# Fitting a nanobody to an exposed β-sheet

A binder that lands on the face of a β-sheet has to cover greasy side chains while accommodating the polar and charged groups around them. Here the target is a T9SS type A sorting domain-containing protein from an unclassified Aureispira, and the binder is a 121-residue nanobody. All structures and binding outcomes below come from computation, not experiment.

Target: MMDLSYELPEGLEKGQLVVTSTTGARMTQVALRNNVGQLTLNTKEWVSGIYFATLFCEGQEAKVFKIVIQK

Starting nanobody: QVQLQESGGGLVQAGGSLRLSCAASRSISSFFKMNWYRQPPGMQRELVATIFGDGTTYYADSVKGRFTISRDRARNTVYLQMNSLKPEDTGVYYCNAKEDDPDSDEPKEYWGQGTQVTVSS

Structure prediction before any mutation:
């Protein structure tokens, strides 16, 4: 399990988080419904490695960040 | 060391279509996503469309239903088909690709030089 904290820009309350492997294979996709929040990702089936989270908000890429899974 | 080269821009009347191409200097398989951005005159650069490595796509609301991002992995090329063009679509369109940078918490990022799209009313 992995907890993520997030904040959408400009007081916006809707977003989408897409997490992929380094080759762009989709691991998960989560709708975000609050300006600021936390979510928990179930990473039990993820192998050790590097992943990227892309946060979309109002059709824009608000943030991209690296996730490291080490088991 | 990746070069991205856009082509296909030009002048078109409202309602017309253009297809942009972005050719990469090597295999695009290492990119977890590739994007098209645009910069309207006097405004900030904004995301237009995304294609992830698995082929999944995402679009800005302003272009959804009119623009289509696609790719040809054999040719290391990403496309943007732009239909039903409006004057508001005027701007410089940039190709962008992101891949892992093992030395950084930030992805490595590559940009093309841009191609001008001008939509007249």
């Amino acid at each position: 399990m992995m907890d993520l904290s997030y904040e959408l820009p400009e007081g916006l309350e809707k977003g989408q988080l897409v997490v992929t492997s380094t080759t762009g294979a989709r691991m998960t996709q989560v709708a975000l419904r609050n300006n600021v929040g936390q979510l928990t990702l179930n990473t039990k089936e993820w192998v050790s490695g590097i992943y990227f989270a892309t946060l979309f908000c109002e059709g824009q890429e608000a943030k991209v960040f690296k996730i490291v899974i080490q088991k | 060391q990746v070069q991205l080269q856009e082509s296909g821009g030009g002048l078109v009347q409202a309602g017309g279509s253009l297809r942009l191409s972005c050719a990469a200097s090597r295999s695009i398989s290492s990119f977890f996503k590739m994007n098209w951005y645009r910069q309207p005159p006097g405004m900030q650069r904004e995301l237009v469309a995304t294609i992830f490595g698995d082929g999944t796509t995402y679009y800005a609301d302003s272009v959804k239903g009119r623009f289509t991002i696609s790719r040809d992995r054999a040719r290391n090329t990403v496309y943007l088909q732009m239909n039903s063009l409006k004057p508001e679509d005027t701007g410089v369109y940039y190709c962008n690709a992101k891949e892992d940078d093992p030395d950084s918490d930030e992805p490595k990022e590559y940009w093309g030089q841009g191609t001008q799209v001008t939509v007249s009313s």

Numbering runs sequentially along each chain, without an antibody scheme. Target residues are always labelled as such, and all others belong to the binder; note that both chains have a Phe52. Each variant is made from, and compared with, the baseline: the best design so far.

## 1. Positions 32 and 58

Phe32Leu/Tyr58Leu is predicted to be severely damaging. In the starting design, Phe32 in CDR1 rests against target Thr22, Phe52 and Val64, while Tyr58 in CDR2 meets target Phe56 and Gly59. With both rings gone, no reliable binding geometry emerges. Leucine is hydrophobic but may be a poor substitute for a broad, flat ring.

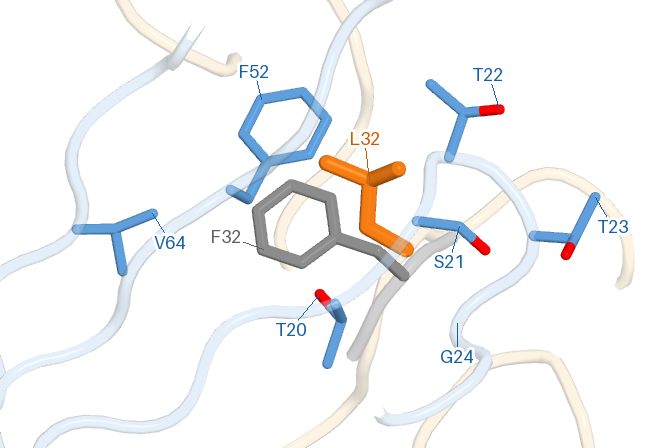
Phe32Leu near target Thr22, Phe52 and Val64, with the old side chain gray, the new one orange and target residues blue. In every panel, a dashed line is a polar contact in that particular model; a bond that most other predictions lack is treated as absent in the text.

## 2. Positions 32 and 102

Phe32Trp/Pro102Gln scores far below the baseline. Tryptophan keeps phenylalanine's partners and adds target Thr23. In CDR3, Gln102 loses proline's faint contact with target Lys66, and Lys98 leaves target Val64. Extra bulk or a looser loop could be responsible.

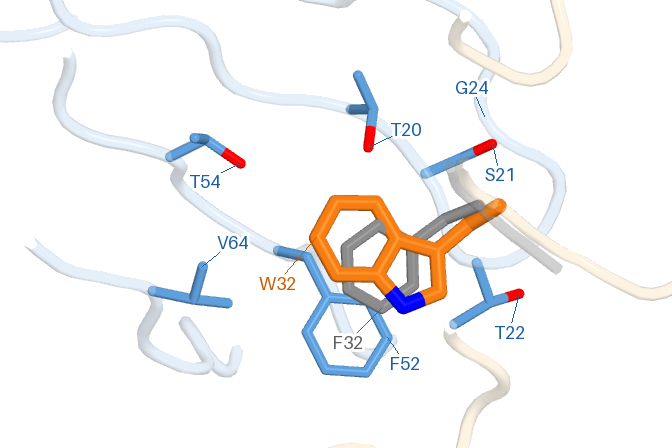
Phe32Trp beside target Thr22, Phe52 and Val64.

## 3. Positions 54 and 58

Asp54Ile/Tyr58His is expected to reduce affinity. His58 retains tyrosine's partners. Ile54, in CDR2, keeps the backbone hydrogen bond to target Gly24 but loses aspartate's bond to the backbone of target Arg26. A hydrocarbon side chain cannot accept that bond, which plausibly contributes.

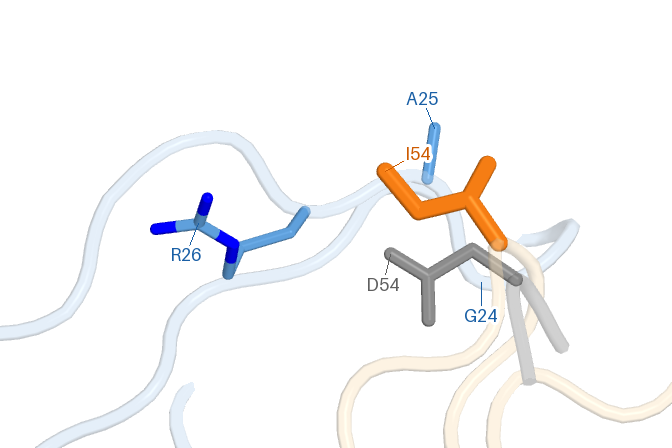
Asp54Ile beside target Gly24, Ala25 and Arg26.

## 4. Positions 58 and 101

Tyr58Leu/Asp101Thr falls far below the baseline, and the complex cannot be modelled with confidence. Asp101 in CDR3 has a backbone hydrogen bond to target Lys66 in the baseline. Sharing Tyr58Leu with variant 1 casts suspicion on losing the ring, without proving it.

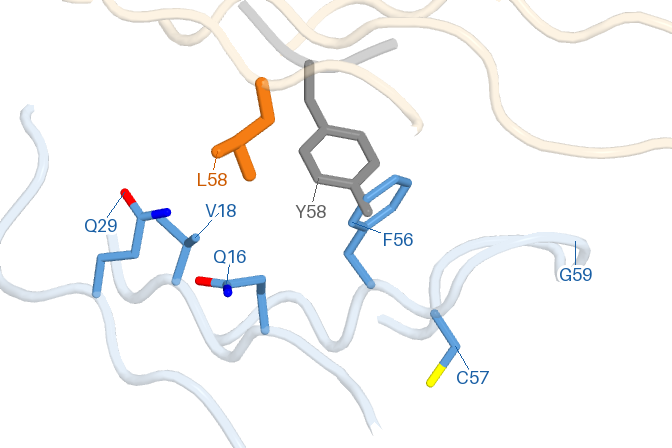
Tyr58Leu near target Phe56 and Gly59.

## 5. Positions 32 and 106

For Phe32Val/Glu106Tyr, the prediction is severe damage, with no dependable placement of the binder. Glu106 in CDR3 only grazes target Val64, so the likelier cause is that valine is too short to fill Phe32's space.

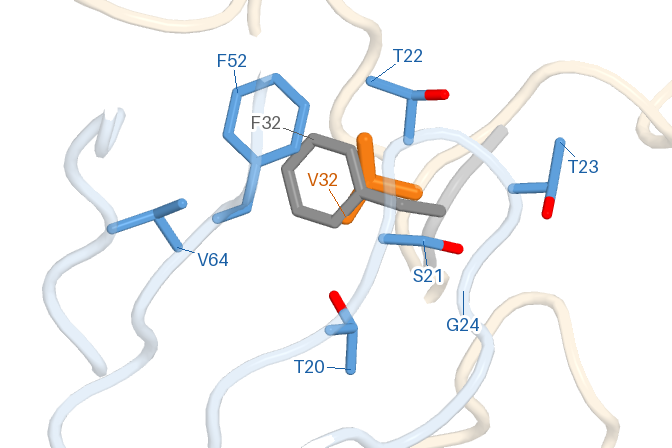
Phe32Val near target Thr22, Phe52 and Val64.

## 6. Positions 32 and 52

Phe32Tyr/Phe52Arg is expected to reduce affinity sharply, and its binding geometry is uncertain. The binder's Phe52, in CDR2, normally covers target Val18, Thr20, Thr54 and Phe56. Arginine would bring charge to this uncharged patch, while Tyr32 adds a hydroxyl that needs a partner. Either could be costly.

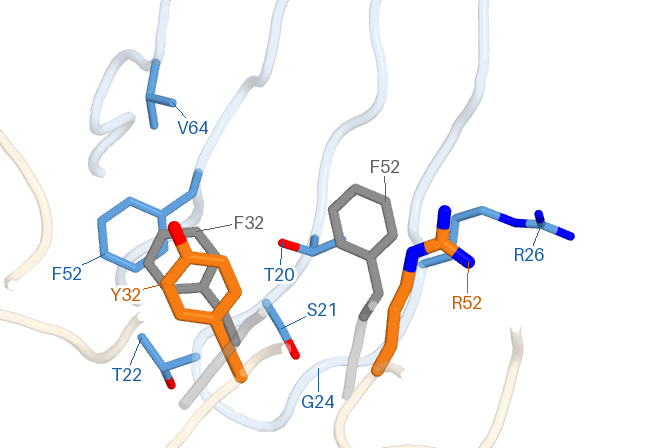
Phe32Tyr/Phe52Arg near target Thr20, Thr22, Arg26, Phe52 and Val64.

## 7. Position 98

Lys98Tyr is expected to enhance affinity. This CDR3 position keeps its contact with target Val64 but gives up a salt bridge to target Glu61, as does Lys33. The framework contacts shift: Tyr37 meets target Glu61 and hydrogen-bonds to the backbone of target Ala62, Gln44 bonds to the backbone of target Gly59, and Leu47 releases target Gln60. These new contacts may outweigh the salt bridges. The variant becomes the baseline.

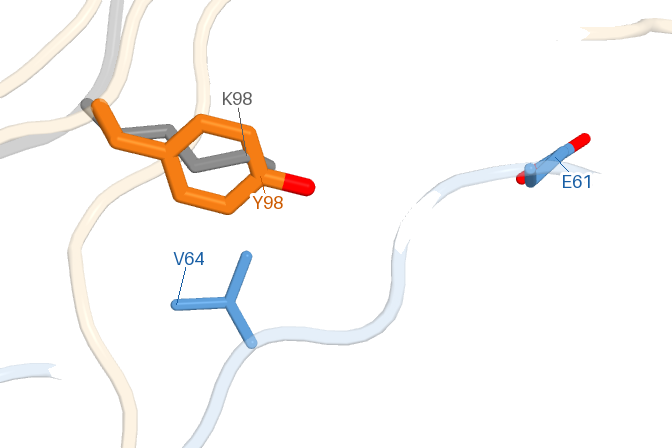
Lys98Tyr beside target Glu61 and Val64.

## 8. Positions 32 and 53

Phe32Gln/Gly53His scores far below the new baseline and yields no trustworthy complex. Glutamine puts a polar amide where a ring met hydrophobic partners. Histidine may also crowd target Thr23 and Gly24, which Gly53 in CDR2 just brushes.

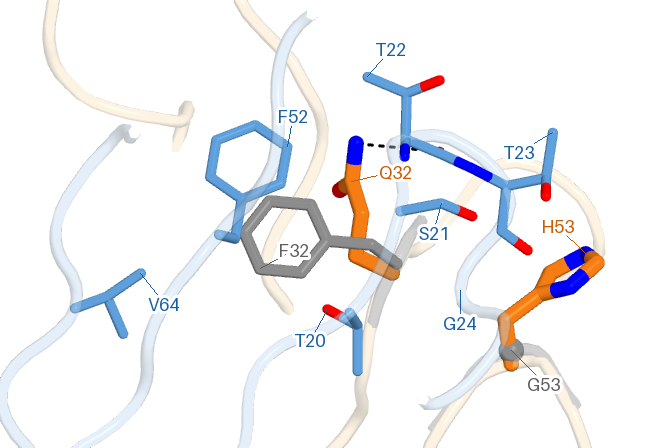
Phe32Gln/Gly53His near target Thr22, Thr23, Gly24 and Phe52.

## 9. Position 105

Asp105Glu is predicted to be tolerated, scoring about level with the baseline. Both acids make only glancing contact with target Lys66, so an extra methylene at this CDR3 position apparently matters little. The baseline keeps Asp105.

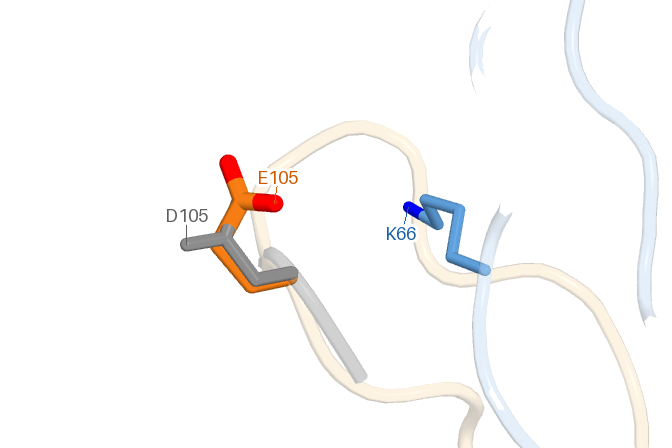
Asp105Glu near target Lys66.

## 10. Positions 98 and 109

Tyr98Ala/Glu109Gln scores above the baseline. Ala98 gives up tyrosine's contact with target Val64, and position 109 in CDR3 has no lasting target contact before or after. Meanwhile Pro107 reaches target Val64 and Leu47 reaches target Ala62. The ring at 98 is evidently dispensable, so removing lysine may have been what mattered in variant 7. Both replacements are carried forward, their contributions unseparated.

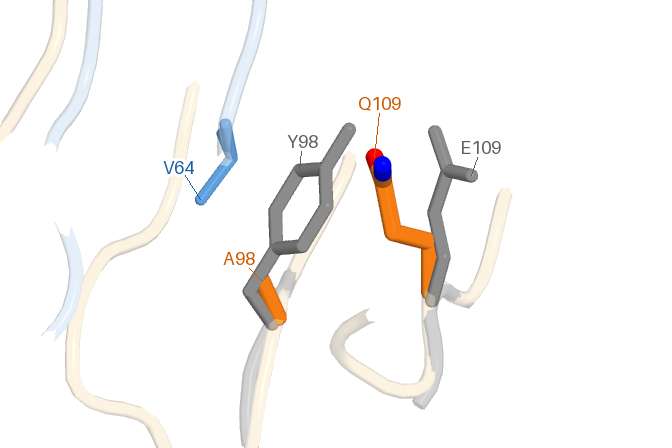
Tyr98Ala/Glu109Gln, with target Val64.

## 11. Positions 32 and 57

Phe32Leu/Thr57Asp is predicted to be damaging. Leu32 touches target Phe52 but misses target Thr22 and Val64, supporting the idea that it covers too little. Asp57 in CDR2 also loses threonine's marginal contact with target Arg26, and Lys33 leaves target Thr54.

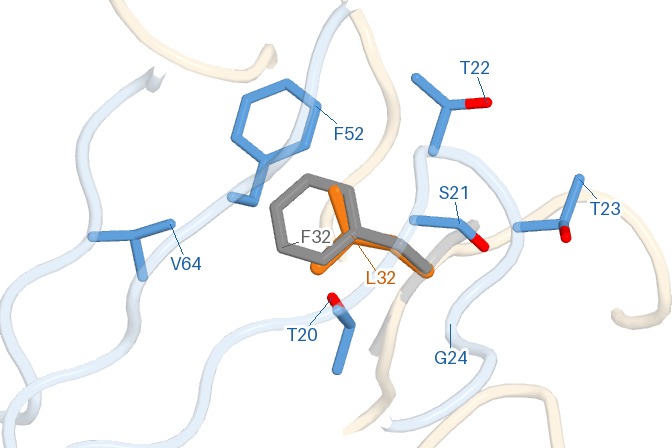
Phe32Leu beside target Thr22, Phe52 and Val64.

## 12. Positions 52 and 54

A large drop in affinity is expected from Phe52Met/Asp54Gln. Methionine keeps the ring's current partners, target Val18, Thr20 and Phe56. Gln54 trades the hydrogen bond to target Arg26's backbone for one to target Thr23's, while Asp100 leaves target Thr22 and Leu47 leaves target Ala62. These modest shifts do not readily explain so large a drop.

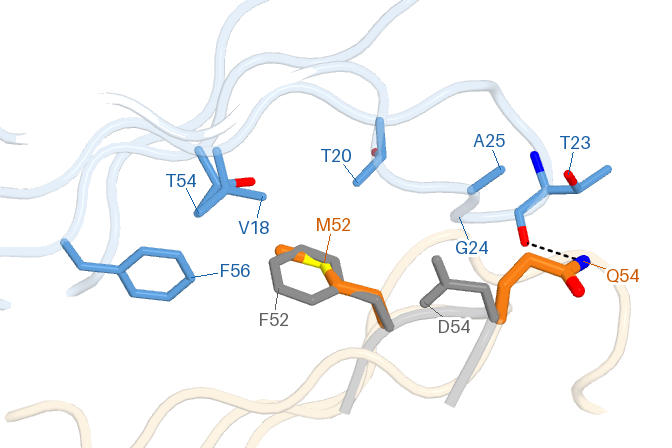
Phe52Met/Asp54Gln beside target Val18, Thr20, Thr23, Gly24 and Phe56.

## 13. Positions 50 and 100

Thr50Met/Asp100Thr scores below the baseline. In CDR2, Met50 adds target Thr54 to its contact with target Phe56, which the binder's Phe52 loses, and Tyr58 gains hydrogen bonds to target Arg26 and Gln29. In CDR3, Thr100 still touches target Phe52 but loses target Thr22 and the salt bridge to target Lys66. The gains apparently do not compensate.

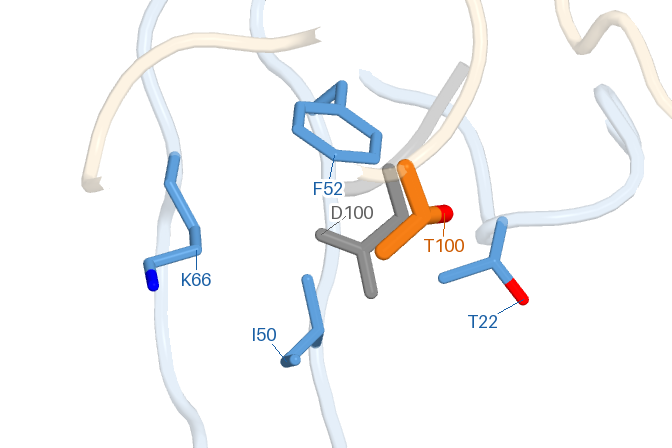
Asp100Thr near target Thr22, Phe52 and Lys66.

## 14. Position 53

On its own, Gly53Pro is predicted to be highly damaging. Proline presses more closely against target Thr23 and Gly24, but neighbouring Asp54 loses its contact and backbone hydrogen bond with target Gly24. Proline's restricted backbone probably prevents the turn from matching the target loop.

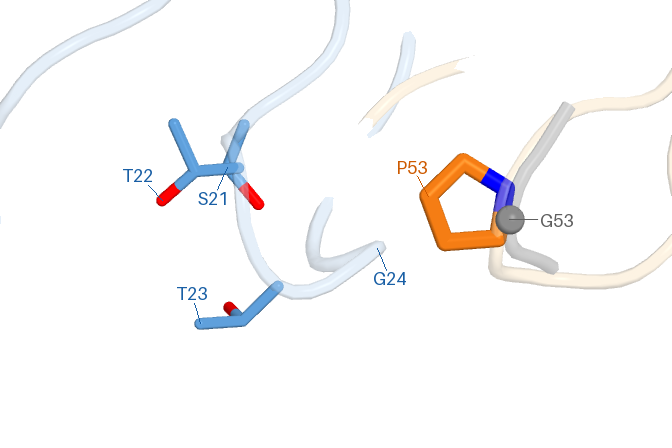
Gly53Pro beside target Thr23 and Gly24.

## 15. Positions 52 and 58

Phe52Tyr/Tyr58Leu is expected to reduce affinity. Tyr52 keeps target Val18 and Thr20 but exchanges target Phe56 for Arg26. Leu58 holds target Phe56 and loses target Gln16, a partner of Tyr58 in this baseline. Thr50 also leaves target Phe56, so poorer coverage of that ring is a plausible cause.

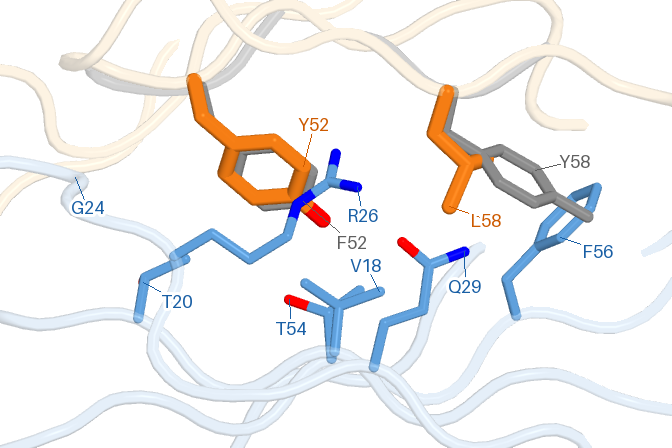
Phe52Tyr/Tyr58Leu near target Val18, Thr20, Arg26 and Phe56.

## 16. Positions 53 and 100

Gly53Asn/Asp100Thr comes out below the baseline. Asn53 gains a hydrogen bond to the backbone of target Thr23, but Thr100 again loses target Thr22 and the bridge to target Lys66, and Phe32 slips off target Thr22 and Val64. New salt bridges, from Asp105 to target Lys66 and Asp61 to target Lys14, seem insufficient to repair the damage.

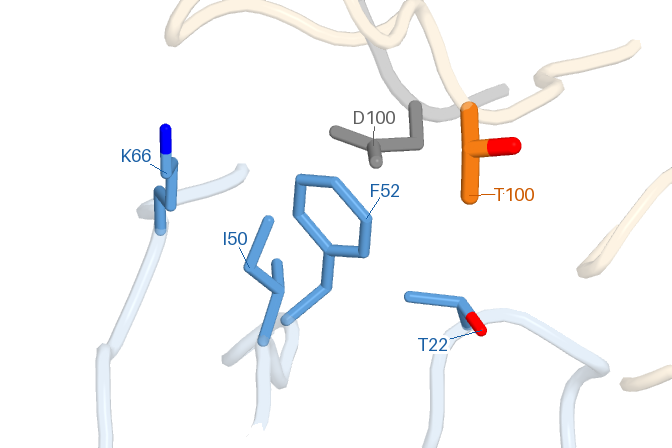
Asp100Thr near target Thr22, Phe52 and Lys66.

## 17. Positions 33 and 107

Lys33Met/Pro107Ala is predicted to be advantageous. Met33 in CDR1 keeps target Thr54 and Ala107 in CDR3 keeps target Phe52, while both lose target Val64. The contacts alone do not explain the gain. Methionine may spare the cost of burying a lysine that no longer has a salt bridge, or alanine may relax the loop. Both replacements enter the baseline.

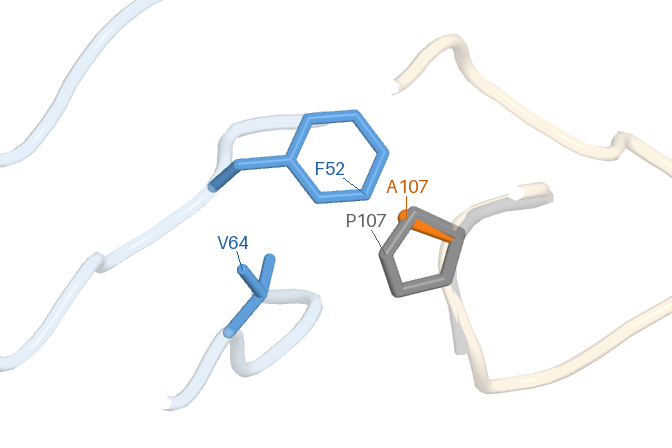
Pro107Ala beside target Phe52 and Val64.

## 18. Positions 52 and 104

Phe52Ile/Ser104Gln scores far below the baseline. Gln104 in CDR3 preserves serine's backbone hydrogen bond to target Lys66. Ile52 retains only target Thr20, losing target Val18 and Phe56, and Asp54 fits less closely against target Gly24 and Ala25. The branched side chain probably cannot span the patch as the ring does.

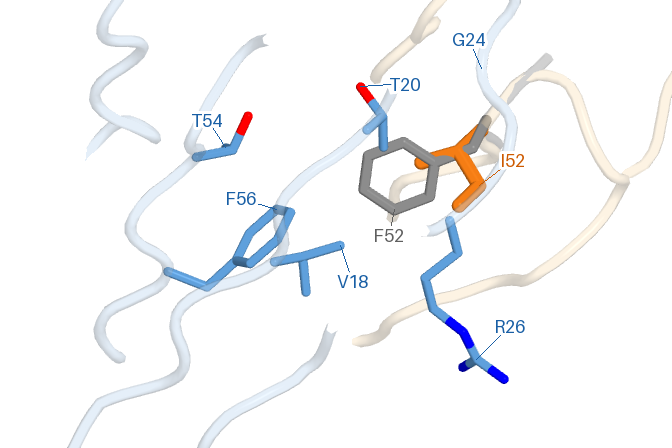
Phe52Ile near target Val18, Thr20 and Phe56.

## The resulting design

Variant 17 is the best overall. It carries Lys33Met/Lys98Ala/Pro107Ala/Glu109Gln, scores far above the start and has a confidently predicted interface.

Final nanobody: QVQLQESGGGLVQAGGSLRLSCAASRSISSFFMMNWYRQPPGMQRELVATIFGDGTTYYADSVKGRFTISRDRARNTVYLQMNSLKPEDTGVYYCNAAEDDPDSDEAKQYWGQGTQVTVSS

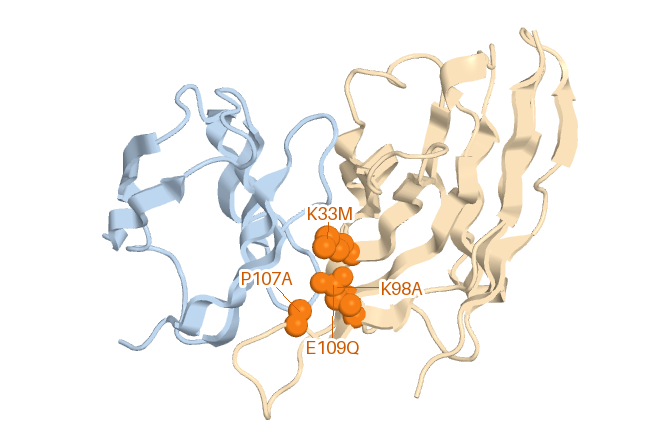
The final complex, with the target pale blue, the binder pale orange and side chains that differ from the start as orange spheres.

## What this target wants

The predictions favor aromatic cover for the sheet: Phe32 against target Thr22, Phe52 and Val64; the binder's Phe52 against target Val18, Thr20 and Phe56; and Tyr58 against target Gln16 and Phe56. Every variant altering these rings scores lower, although each carries two replacements.

Around them, the favored design has a flexible Gly53 and an Asp54 that hydrogen-bonds to the backbone of target Gly24 and Arg26. Asp100 supplies a negative charge for target Lys66, supported by backbone hydrogen bonds from positions 101 and 104. Framework residues Tyr37, Gln44, Arg45 and Leu47 hold the target loop from Gly59 to Ala62, with Arg45 neutralizing target Glu61.

Uncharged side chains are favored at 33 and 98, and small ones suit 98 and 107, though only the removal of Lys98 is tested alone. The predictions argue against replacing the three rings, putting proline at 53, or giving up the aspartates at 54 and 100, even when the replacement brings new contacts.